User: The target is an SRPBCC family protein.

Target sequence: MSAINGKIIERIVYIPANTAFESFSKFLKLKKYSIGESNTTTGHLVFKTSLGGFRYILYNGNYIFSCDIISFDENRTRIKLQGVFSCDAEINLFESLFNSSAKLGEKIIREFANYCEKK

Starting minibinder: DELEEVKRALRELVAAGENVTFPAFFAFNDRFGPVLARLRRSDDPDLRAQAAEVTRTFHRALERAFDRSQNQ

Backbone model:
């Protein structure tokens, strides 16, 4: 249960690390996510999702993701993503929303990989 | 016990104040998230309540750190 909520999601993208960092930042802005800490030198970035619709209203919650964008080699970059859900709701729904955090992370990284592969 | 260890670690995390780092928050979550999740399902209502309060304190601190990082 906690492993799902703390799951690190990794993906290799076929672009250099600095390009990947810039592209990921642009991608997050297109999704209207808030970017907090952002450090190009370390490849570290923290962002907060913008939950829309009934999830935001019902739970008044957000996902905060830590992202590390690390060179794998000259032309490939490893992206590591891990999320934490923040919410005041009671425990039973809380555990279900932790599973949603892992699924959202997988969706974000998959969509970013597709974004990078468009030509 | 487990809960006292978690509380101690949380106090250290919060005590860092504005010097706290995002890696520290995620390290706490990785180390103690499983413990807190289990305690929140405990048959003991006092353990459930304490685990819930620790979880809320952690999340409030994380949100404050995020807000500070946007205003730097």
């Amino acid at each position: 249960m906690s492993a799902i909520n703390g799951k690190i999601i990794e993906r290799i993208v076929y672009i250099p690390a600095n390009t990947a960092f810039e592209s990921f930042s642009k991608f997050l802005k297109l999704k209207k996510y808030s970017i907090g800490e952002s450090n190009t030198t370390t490849g570290h970035l923290v962002f907060k999702t913008s939950l829309g619709g009934f999830r935001y209203i019902l739970y008044n919650g957000n996902y905060i993701f830590s992202c590390d964008i690390i060179s794998f080699d000259e032309n490939r970059t490893r992206i590591k993503l891990q999320g934490v859900f923040s919410c005041d709701a009671e425990i039973n729904l809380f555990e279900s929303l932790f599973n949603s955090s892992a699924k959202l992370g997988e969706k974000i990284i998959r969509e970013f990989a597709n974004y990078c592969e468009k030509k | 016990d487990e809960l006292e260890e978690v509380k101690r670690a949380l106090r250290e995390l919060v005590a860092a104040g504005e010097n706290v780092t995002f890696p520290a928050f995620f390290a706490f979550n990785d180390r103690f998230g499983p413990v807190l999740a289990r305690l929140r399902r405990s048959d003991d209502p006092d353990l459930r309540a304490q685990a819930a309060e620790v979880t809320r304190t952690f999340h409030r601190a994380l949100e404050r750190a995020f807000d500070r990082s946007q205003n730097q």

Model: Every structure and binding outcome here comes from computation, not experiment.

User: The first step is R40L+R41M, in binder helix 2. Arg40 grazes the target's Ile91, and Arg41 forms a salt bridge with its Glu95. What happens?

Model: The pair is predicted to be neutral, so the starting design remains the baseline. Leu40 rests against target Leu97, while Met41 has no stable partner. The new hydrophobic contact may offset the lost salt bridge.

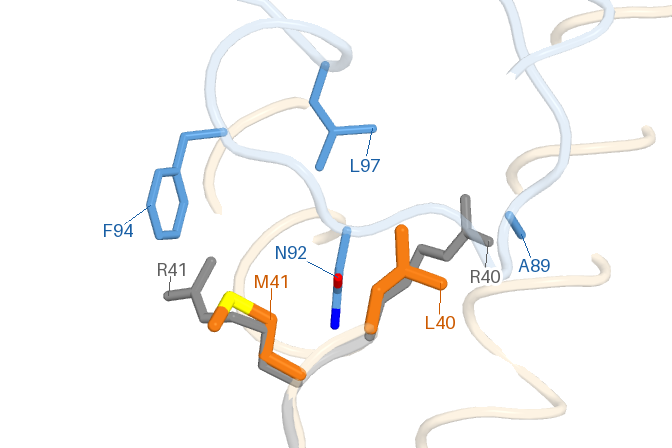
R40L+R41M near target Asn92, Phe94 and Leu97, with the old binder overlaid on the new pose, old side chains gray, new ones orange and target residues blue. Each close-up shows one of several predicted models, with close polar atoms joined by dashes; only those that persist from model to model count as bonds in the text.

User: What about F26H? In helix 2, Phe26 lies against the target's Ile64, Ser66, Gln82 and Val84.

Model: This swap is computed to be neutral and is not kept. His26 hydrogen-bonds to target Ser66 and contacts Gln82, Gly83 and Val84, but no longer Ile64. Its flat, more polar ring seems to trade some hydrophobic contact for a hydrogen bond.

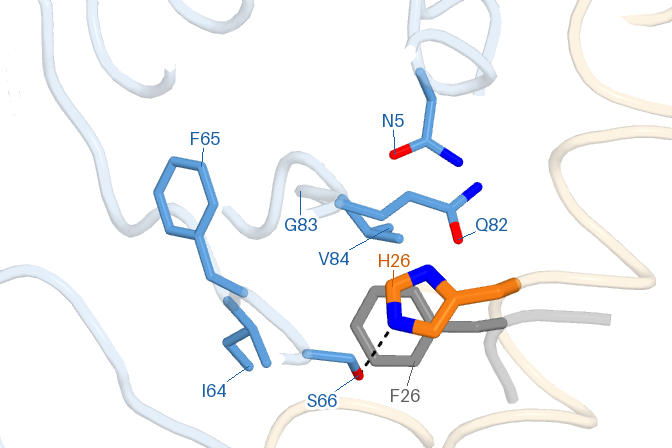
F26H among target Ile64, Ser66, Gln82 and Val84.

User: G33S changes a helix 2 glycine that has no lasting contact with the target. How does it fare?

Model: It is predicted to be beneficial and becomes the baseline. Ser33 makes no lasting contact either, although binder Phe26 now also reaches target Phe65. Replacing a flexible glycine may steady the helix, which would help indirectly.

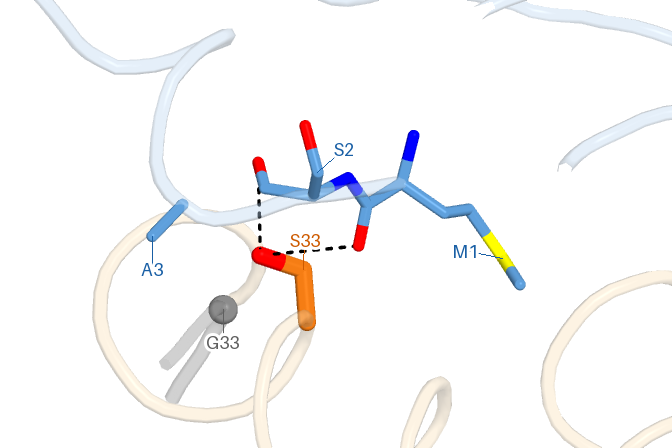
G33S with target Met1, Ser2 and Ala3.

User: Next is F58P+L62M, in helix 3. Phe58 brushes target Val84, and Leu62 sits against target Ile64 and Val84.

Model: Together they are computed to be strongly unfavorable, and the binder can no longer be placed reliably. Proline lacks the backbone hydrogen that a helix uses for hydrogen bonding, so it is the likelier cause, though neither swap is tested alone.

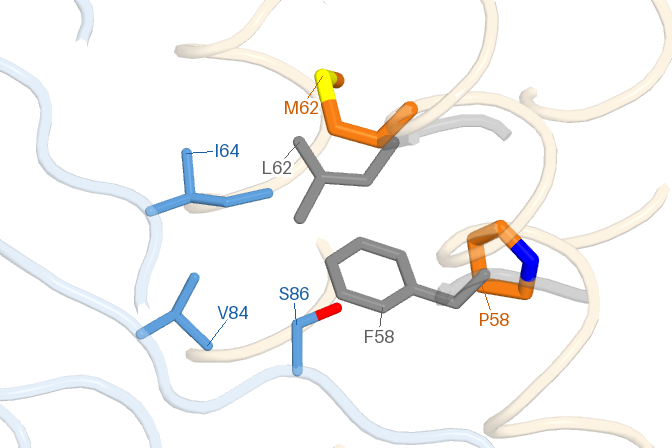
F58P+L62M near target Ile64, Val84 and Ser86.

User: And P34D+A52I? Neither Pro34 in helix 2 nor Ala52 in helix 3 touches the target consistently.

Model: This step is computed to be favorable, and both swaps join G33S in the baseline. Asp34 has no steady partner, and Ile52 only skims target Ala89. Removing a proline may regularize helix 2, but the contacts explain little and the credit cannot be divided.

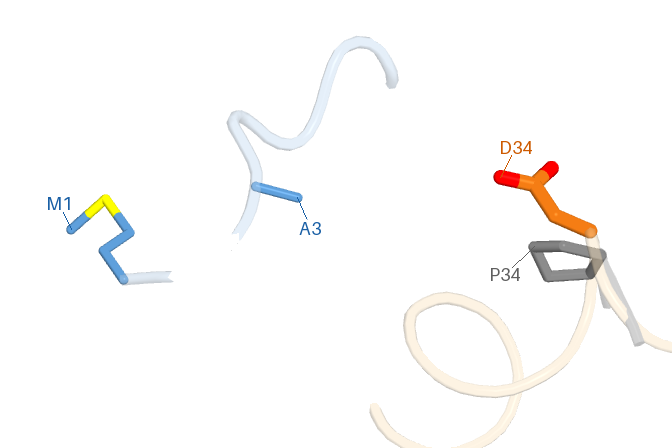
P34D with target Met1 and Ala3.

User: What does R40W+R56K do? Arg40 now leans on target Asn92, and Arg56, in helix 3, on target Ala89 and Glu90.

Model: It is predicted to be deleterious. Lys56 forms a salt bridge with target Glu90, but Trp40 finds no stable contact, and binder Phe26 loses target Ile64. The bulky tryptophan may shift the fit, though either swap could contribute.

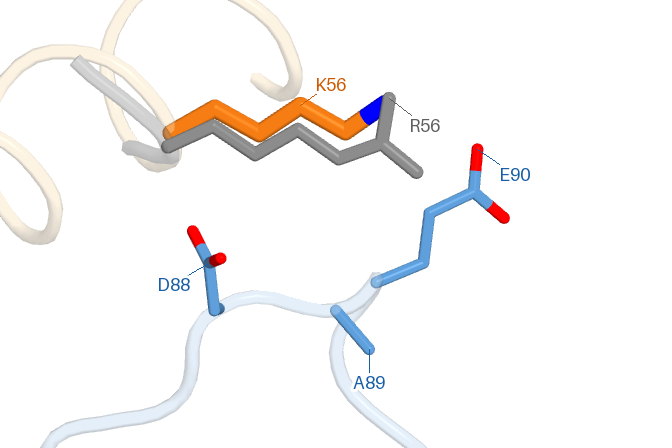
R56K beside target Asp88, Ala89 and Glu90.

User: Consider R56Y+F66D, both in helix 3. Arg56 meets target Ala89 and Glu90, while Phe66 covers the target's Ser34, Gly36, Val46, Phe47, Lys48 and Ile64.

Model: The combination is predicted to be severely deleterious, leaving no trustworthy bound arrangement. Aspartate puts a small, charged group where a large ring covered a partly hydrophobic strand surface. That is probably costly, but the effect of Tyr56 cannot be separated out.

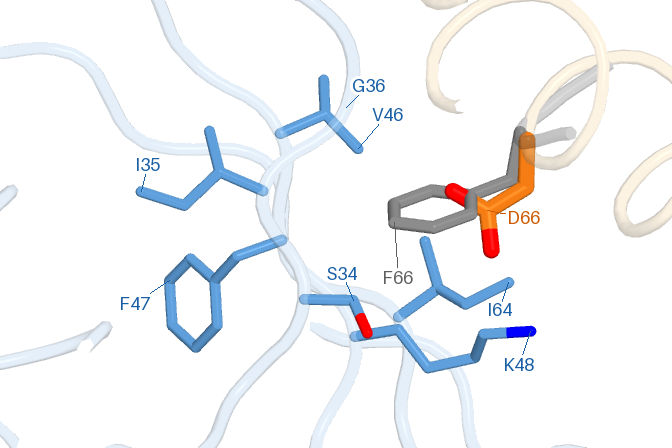
F66D, overlaid on the earlier design's pose, among target Gly36, Val46, Phe47, Lys48 and Ile64.

User: How about I52A+H59N, in helix 3? Ile52 lightly touches target Ala89. His59 hydrogen-bonds to the backbone of target Phe85 and Cys87 and rests on Ser86 between them.

Model: These swaps are computed to be unfavorable. Ala52 has no regular contact, and Asn59 keeps target Ser86 without the backbone hydrogen bonds. Losing those bonds may matter, as may undoing part of an earlier gain.

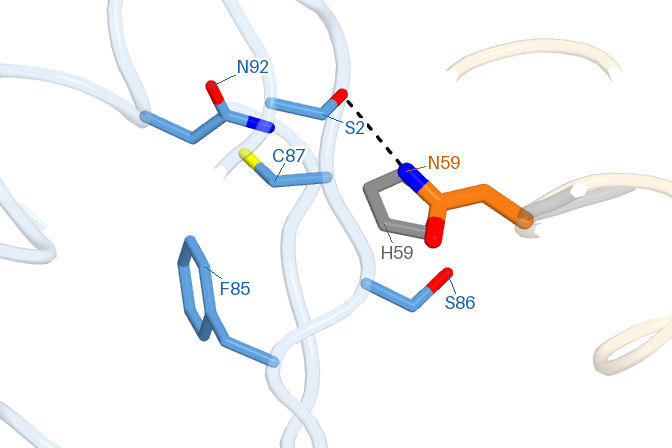
H59N beside target Phe85, Ser86 and Cys87.

User: Then comes F22I+E63L. Phe22, in helix 2, lies on target Glu37 and Val46. Glu63, in helix 3, has a salt bridge to target Lys48 and a hydrogen bond to target Ser86.

Model: The change is predicted to be deleterious. Ile22 keeps the same neighbors, while Leu63 exchanges its polar links for contact with target Ile64. The lost charge pairing is a plausible cause, although the smaller side chain at 22 may also cost something.

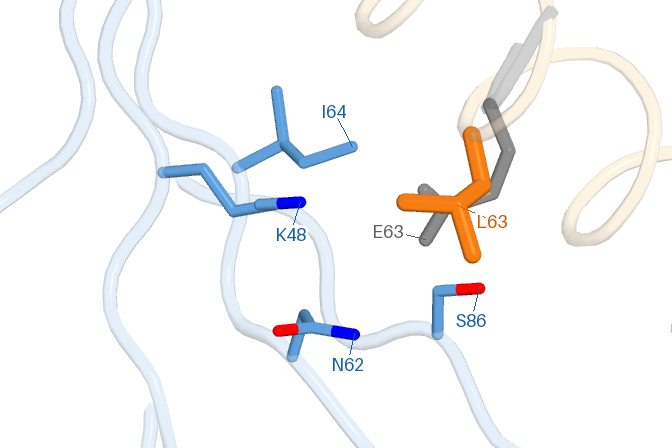
E63L among target Lys48, Asn62, Ile64 and Ser86.

User: What if R40V alone replaces the binder arginine resting on target Asn92?

Model: That is computed to be unfavorable. Val40 meets target Leu97, binder Asp34 gains target Ser2, and binder Thr55 gains target Leu93, so the contacts do not explain the decline. Valine suits helices poorly, which might distinguish it from the leucine in the earlier neutral pair.

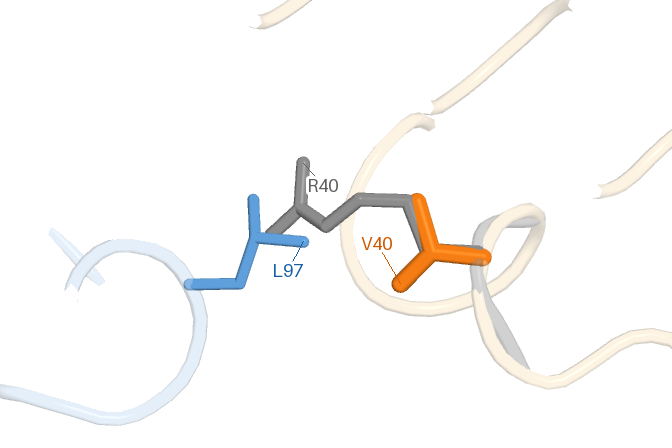
R40V near target Leu97, with the old binder overlaid on the new pose.

User: How does N29Y+R56K turn out? Asn29, in helix 2, touches target Val84, and Arg56 lies along target Ala89 and Glu90.

Model: It is predicted to be deleterious. Tyr29 keeps target Val84 and adds Gly6, and binder Thr55 reaches target Ile91, but Lys56 only grazes the target's loop from Ala89 to Ile91. Both pairs containing R56K lose ground, hinting that arginine fits this loop better without proving it.

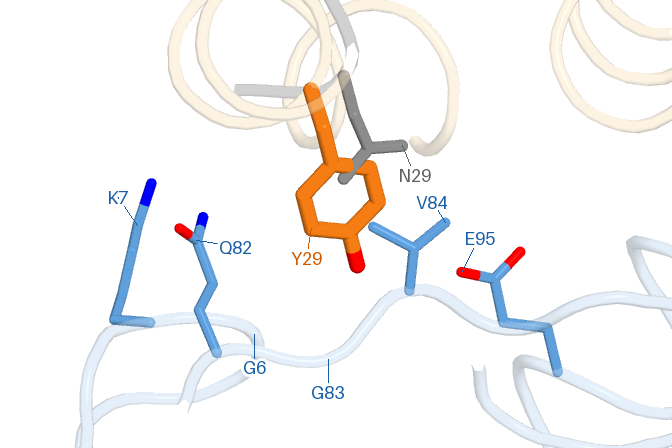
N29Y near target Gly6, Gly83 and Val84.

User: And V35I+Q70A? Val35, in helix 2, has no settled target contact, and Gln70, in helix 3, brushes target Ser34, Ile35 and Gly36.

Model: The step is predicted to be neutral, and the baseline stands. Binder Ile35 still has no partner, and Ala70 brushes the same stretch. Both positions seem peripheral to the interface.

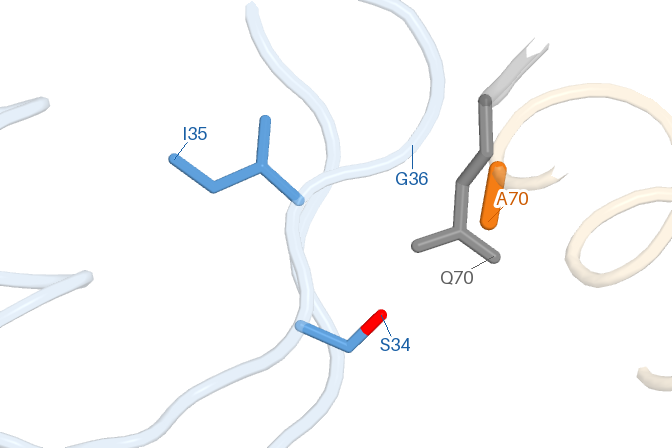
Q70A beside target Ser34, Ile35 and Gly36.

User: What about F26V? In this baseline, Phe26 spans the target's Ile64 to Ser66 and Gln82 to Val84.

Model: On its own, this swap is computed to be strongly unfavorable. Val26 retains only target Gln82. Binder Phe22 shifts from target Glu37 to Ile64, and binder His59 no longer rests on target Ser86. Valine is probably too short to bridge the strands, which the rings of phenylalanine and histidine both manage.

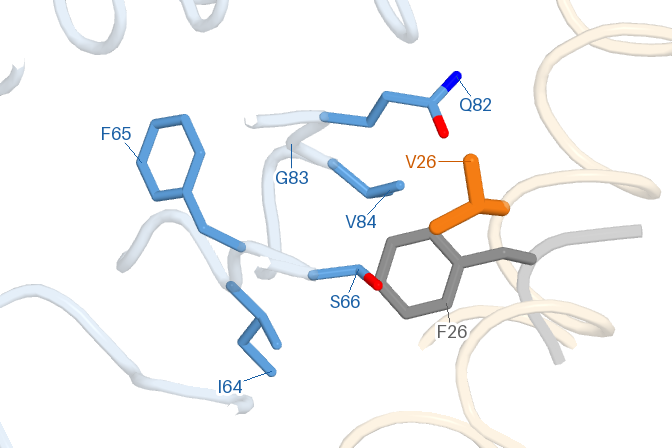
F26V facing target Ile64 to Ser66 and Gln82 to Val84.

User: Now take F22I+H59E. Phe22 contacts target Glu37 and Val46, and His59 sits on target Ser86 while bonding to the backbone on either side.

Model: The pair is predicted to be strongly deleterious. Ile22 holds only target Val46, and Glu59 merely skims target Ile4 and Phe85 to Cys87. Glutamate normally cannot donate a side-chain hydrogen bond, so it may suit that backbone poorly, though the loss of the Phe22 ring could share the blame.

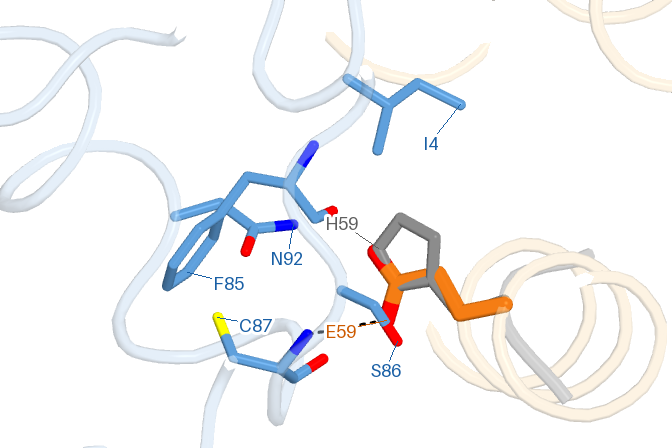
H59E near target Ile4, Phe85, Ser86 and Cys87.

User: What happens with F26V+D30G? Phe26 bridges the target's strands, and Asp30, a turn along helix 2, hydrogen-bonds to target Gln82.

Model: This is computed to be unfavorable, though less so than F26V alone. Val26 touches target Gln82 and Val84, and Gly30 has no steady contact. Binder Phe22 again trades target Glu37 for Ile64, while binder Phe58 settles on target Val84. Glycine may leave room for a partial adjustment to the missing ring.

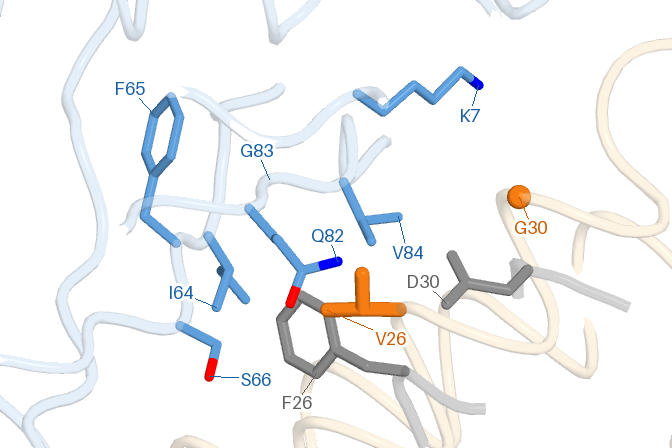
F26V+D30G near target Ile64, Ser66, Gln82 and Val84.

User: And D30G+H59S? Asp30 bonds to target Gln82, and His59 to the backbone of target Phe85 and Cys87.

Model: This combination is predicted to be beneficial and becomes the baseline. Gly30 just grazes target Ala3. Ser59 nestles against target Ser86 and Cys87, with backbone-mediated hydrogen bonds to both. Elsewhere in the binder, Thr55 reaches target Phe98, Arg60 forms a salt bridge with target Asp88, and Glu63 hydrogen-bonds to target Asn62. Smaller side chains may let helix 3 seat more closely, but neither swap can be credited alone.

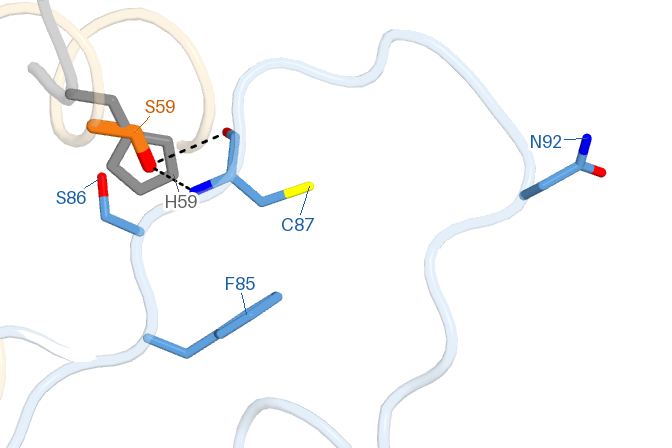
H59S beside target Phe85, Ser86 and Cys87.

User: From there, what does F26V+N29H do? Phe26 still spans the same strands, and Asn29 touches target Val84.

Model: It is computed to be highly unfavorable, with no dependable model of the complex. That fits the damage from F26V alone, although His29 may add to it.

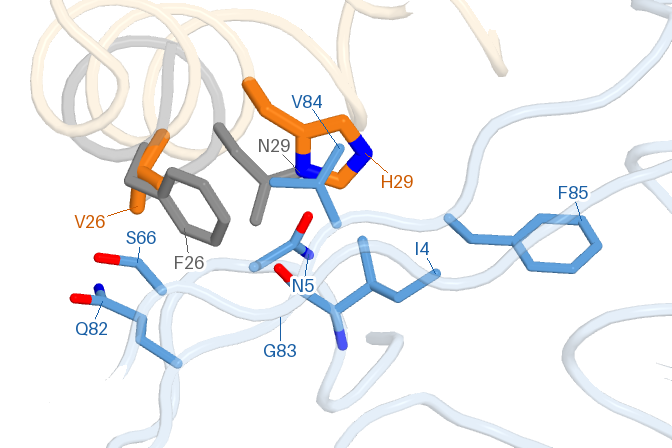
F26V+N29H near target Asn5, Ser66, Gln82 and Val84.

User: How about P23R+F26V? Pro23, in helix 2, has no persistent contact, while Phe26 covers the target's strands around Ser66 and Gln82.

Model: These swaps are predicted to be strongly deleterious. Arg23 gains a salt bridge with target Asp68, but Val26 reaches only target Gln82, and binder Phe22 moves from target Glu37 to Ile64. The new charge pair apparently cannot replace the ring.

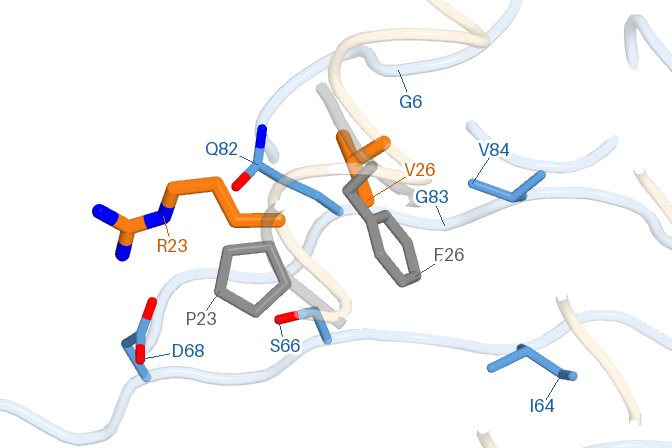
P23R+F26V with target Ile64, Asp68, Gln82 and Val84.

User: What of F22A+N29H? Phe22 rests on target Glu37 and Val46, and Asn29 on target Val84.

Model: The step is computed to be strongly unfavorable. Ala22 keeps only target Val46, while His29 still touches target Val84. Losing the large side chain at 22 is a likely reason, but N29H appears only in pairs that fare badly and cannot be cleared.

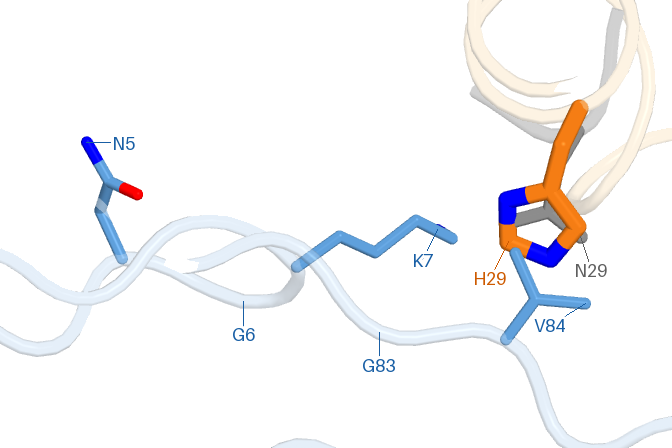
N29H near target Asn5, Gly6 and Val84.

User: Which design comes out best overall?

Model: The one carrying D30G+G33S+P34D+A52I+H59S. It is computed to be far more favorable than the start, with a confidently predicted interface.

Final sequence: DELEEVKRALRELVAAGENVTFPAFFAFNGRFSDVLARLRRSDDPDLRAQAIEVTRTFSRALERAFDRSQNQ

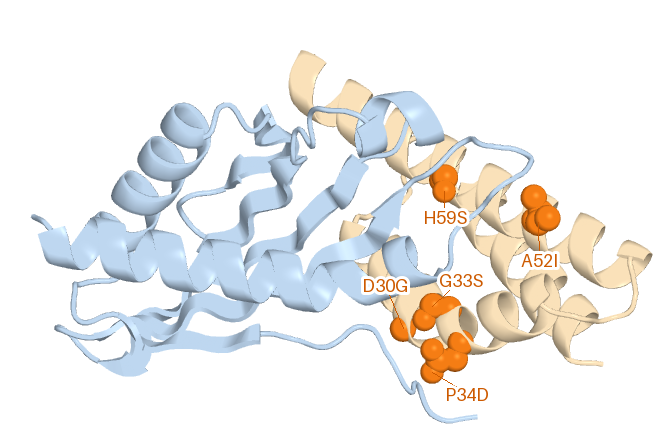
The whole final complex, with the target pale blue, the binder pale orange and side chains that differ from the start as orange spheres.

User: So what does this target want from a binder?

Model: The predictions favor rings laid across the target's strands. The clearest case is binder Phe26, over target Ile64 to Ser66 and Gln82 to Val84, where histidine is tolerated and valine is not. Binder Phe22, on target Glu37 and Val46, and binder Phe66, around target Val46 to Lys48, also appear important, though that evidence comes from paired swaps. Binder Asn29, Phe58 and Leu62 fill in around target Val84.

Nearby, they favor matched polar groups: a small serine at 59 bonding to target Ser86 and Cys87, together with glycine at 30, and Glu63 pairing with target Lys48. In the final model, binder Arg56 and Arg60 meet the target's acidic loop, which holds Asp88 and Glu90, and binder Arg40 pairs with target Glu95. Serine at 33 and the combination of Asp34 with Ile52 are favored too, perhaps partly by supporting the helices.

The predictions argue against replacing the rings with small side chains, putting a negative charge at 59 or 66, making 63 hydrophobic, placing valine at 40 or introducing proline into helix 3. An extra contact at the edge is not expected to rescue binding once a central ring is gone.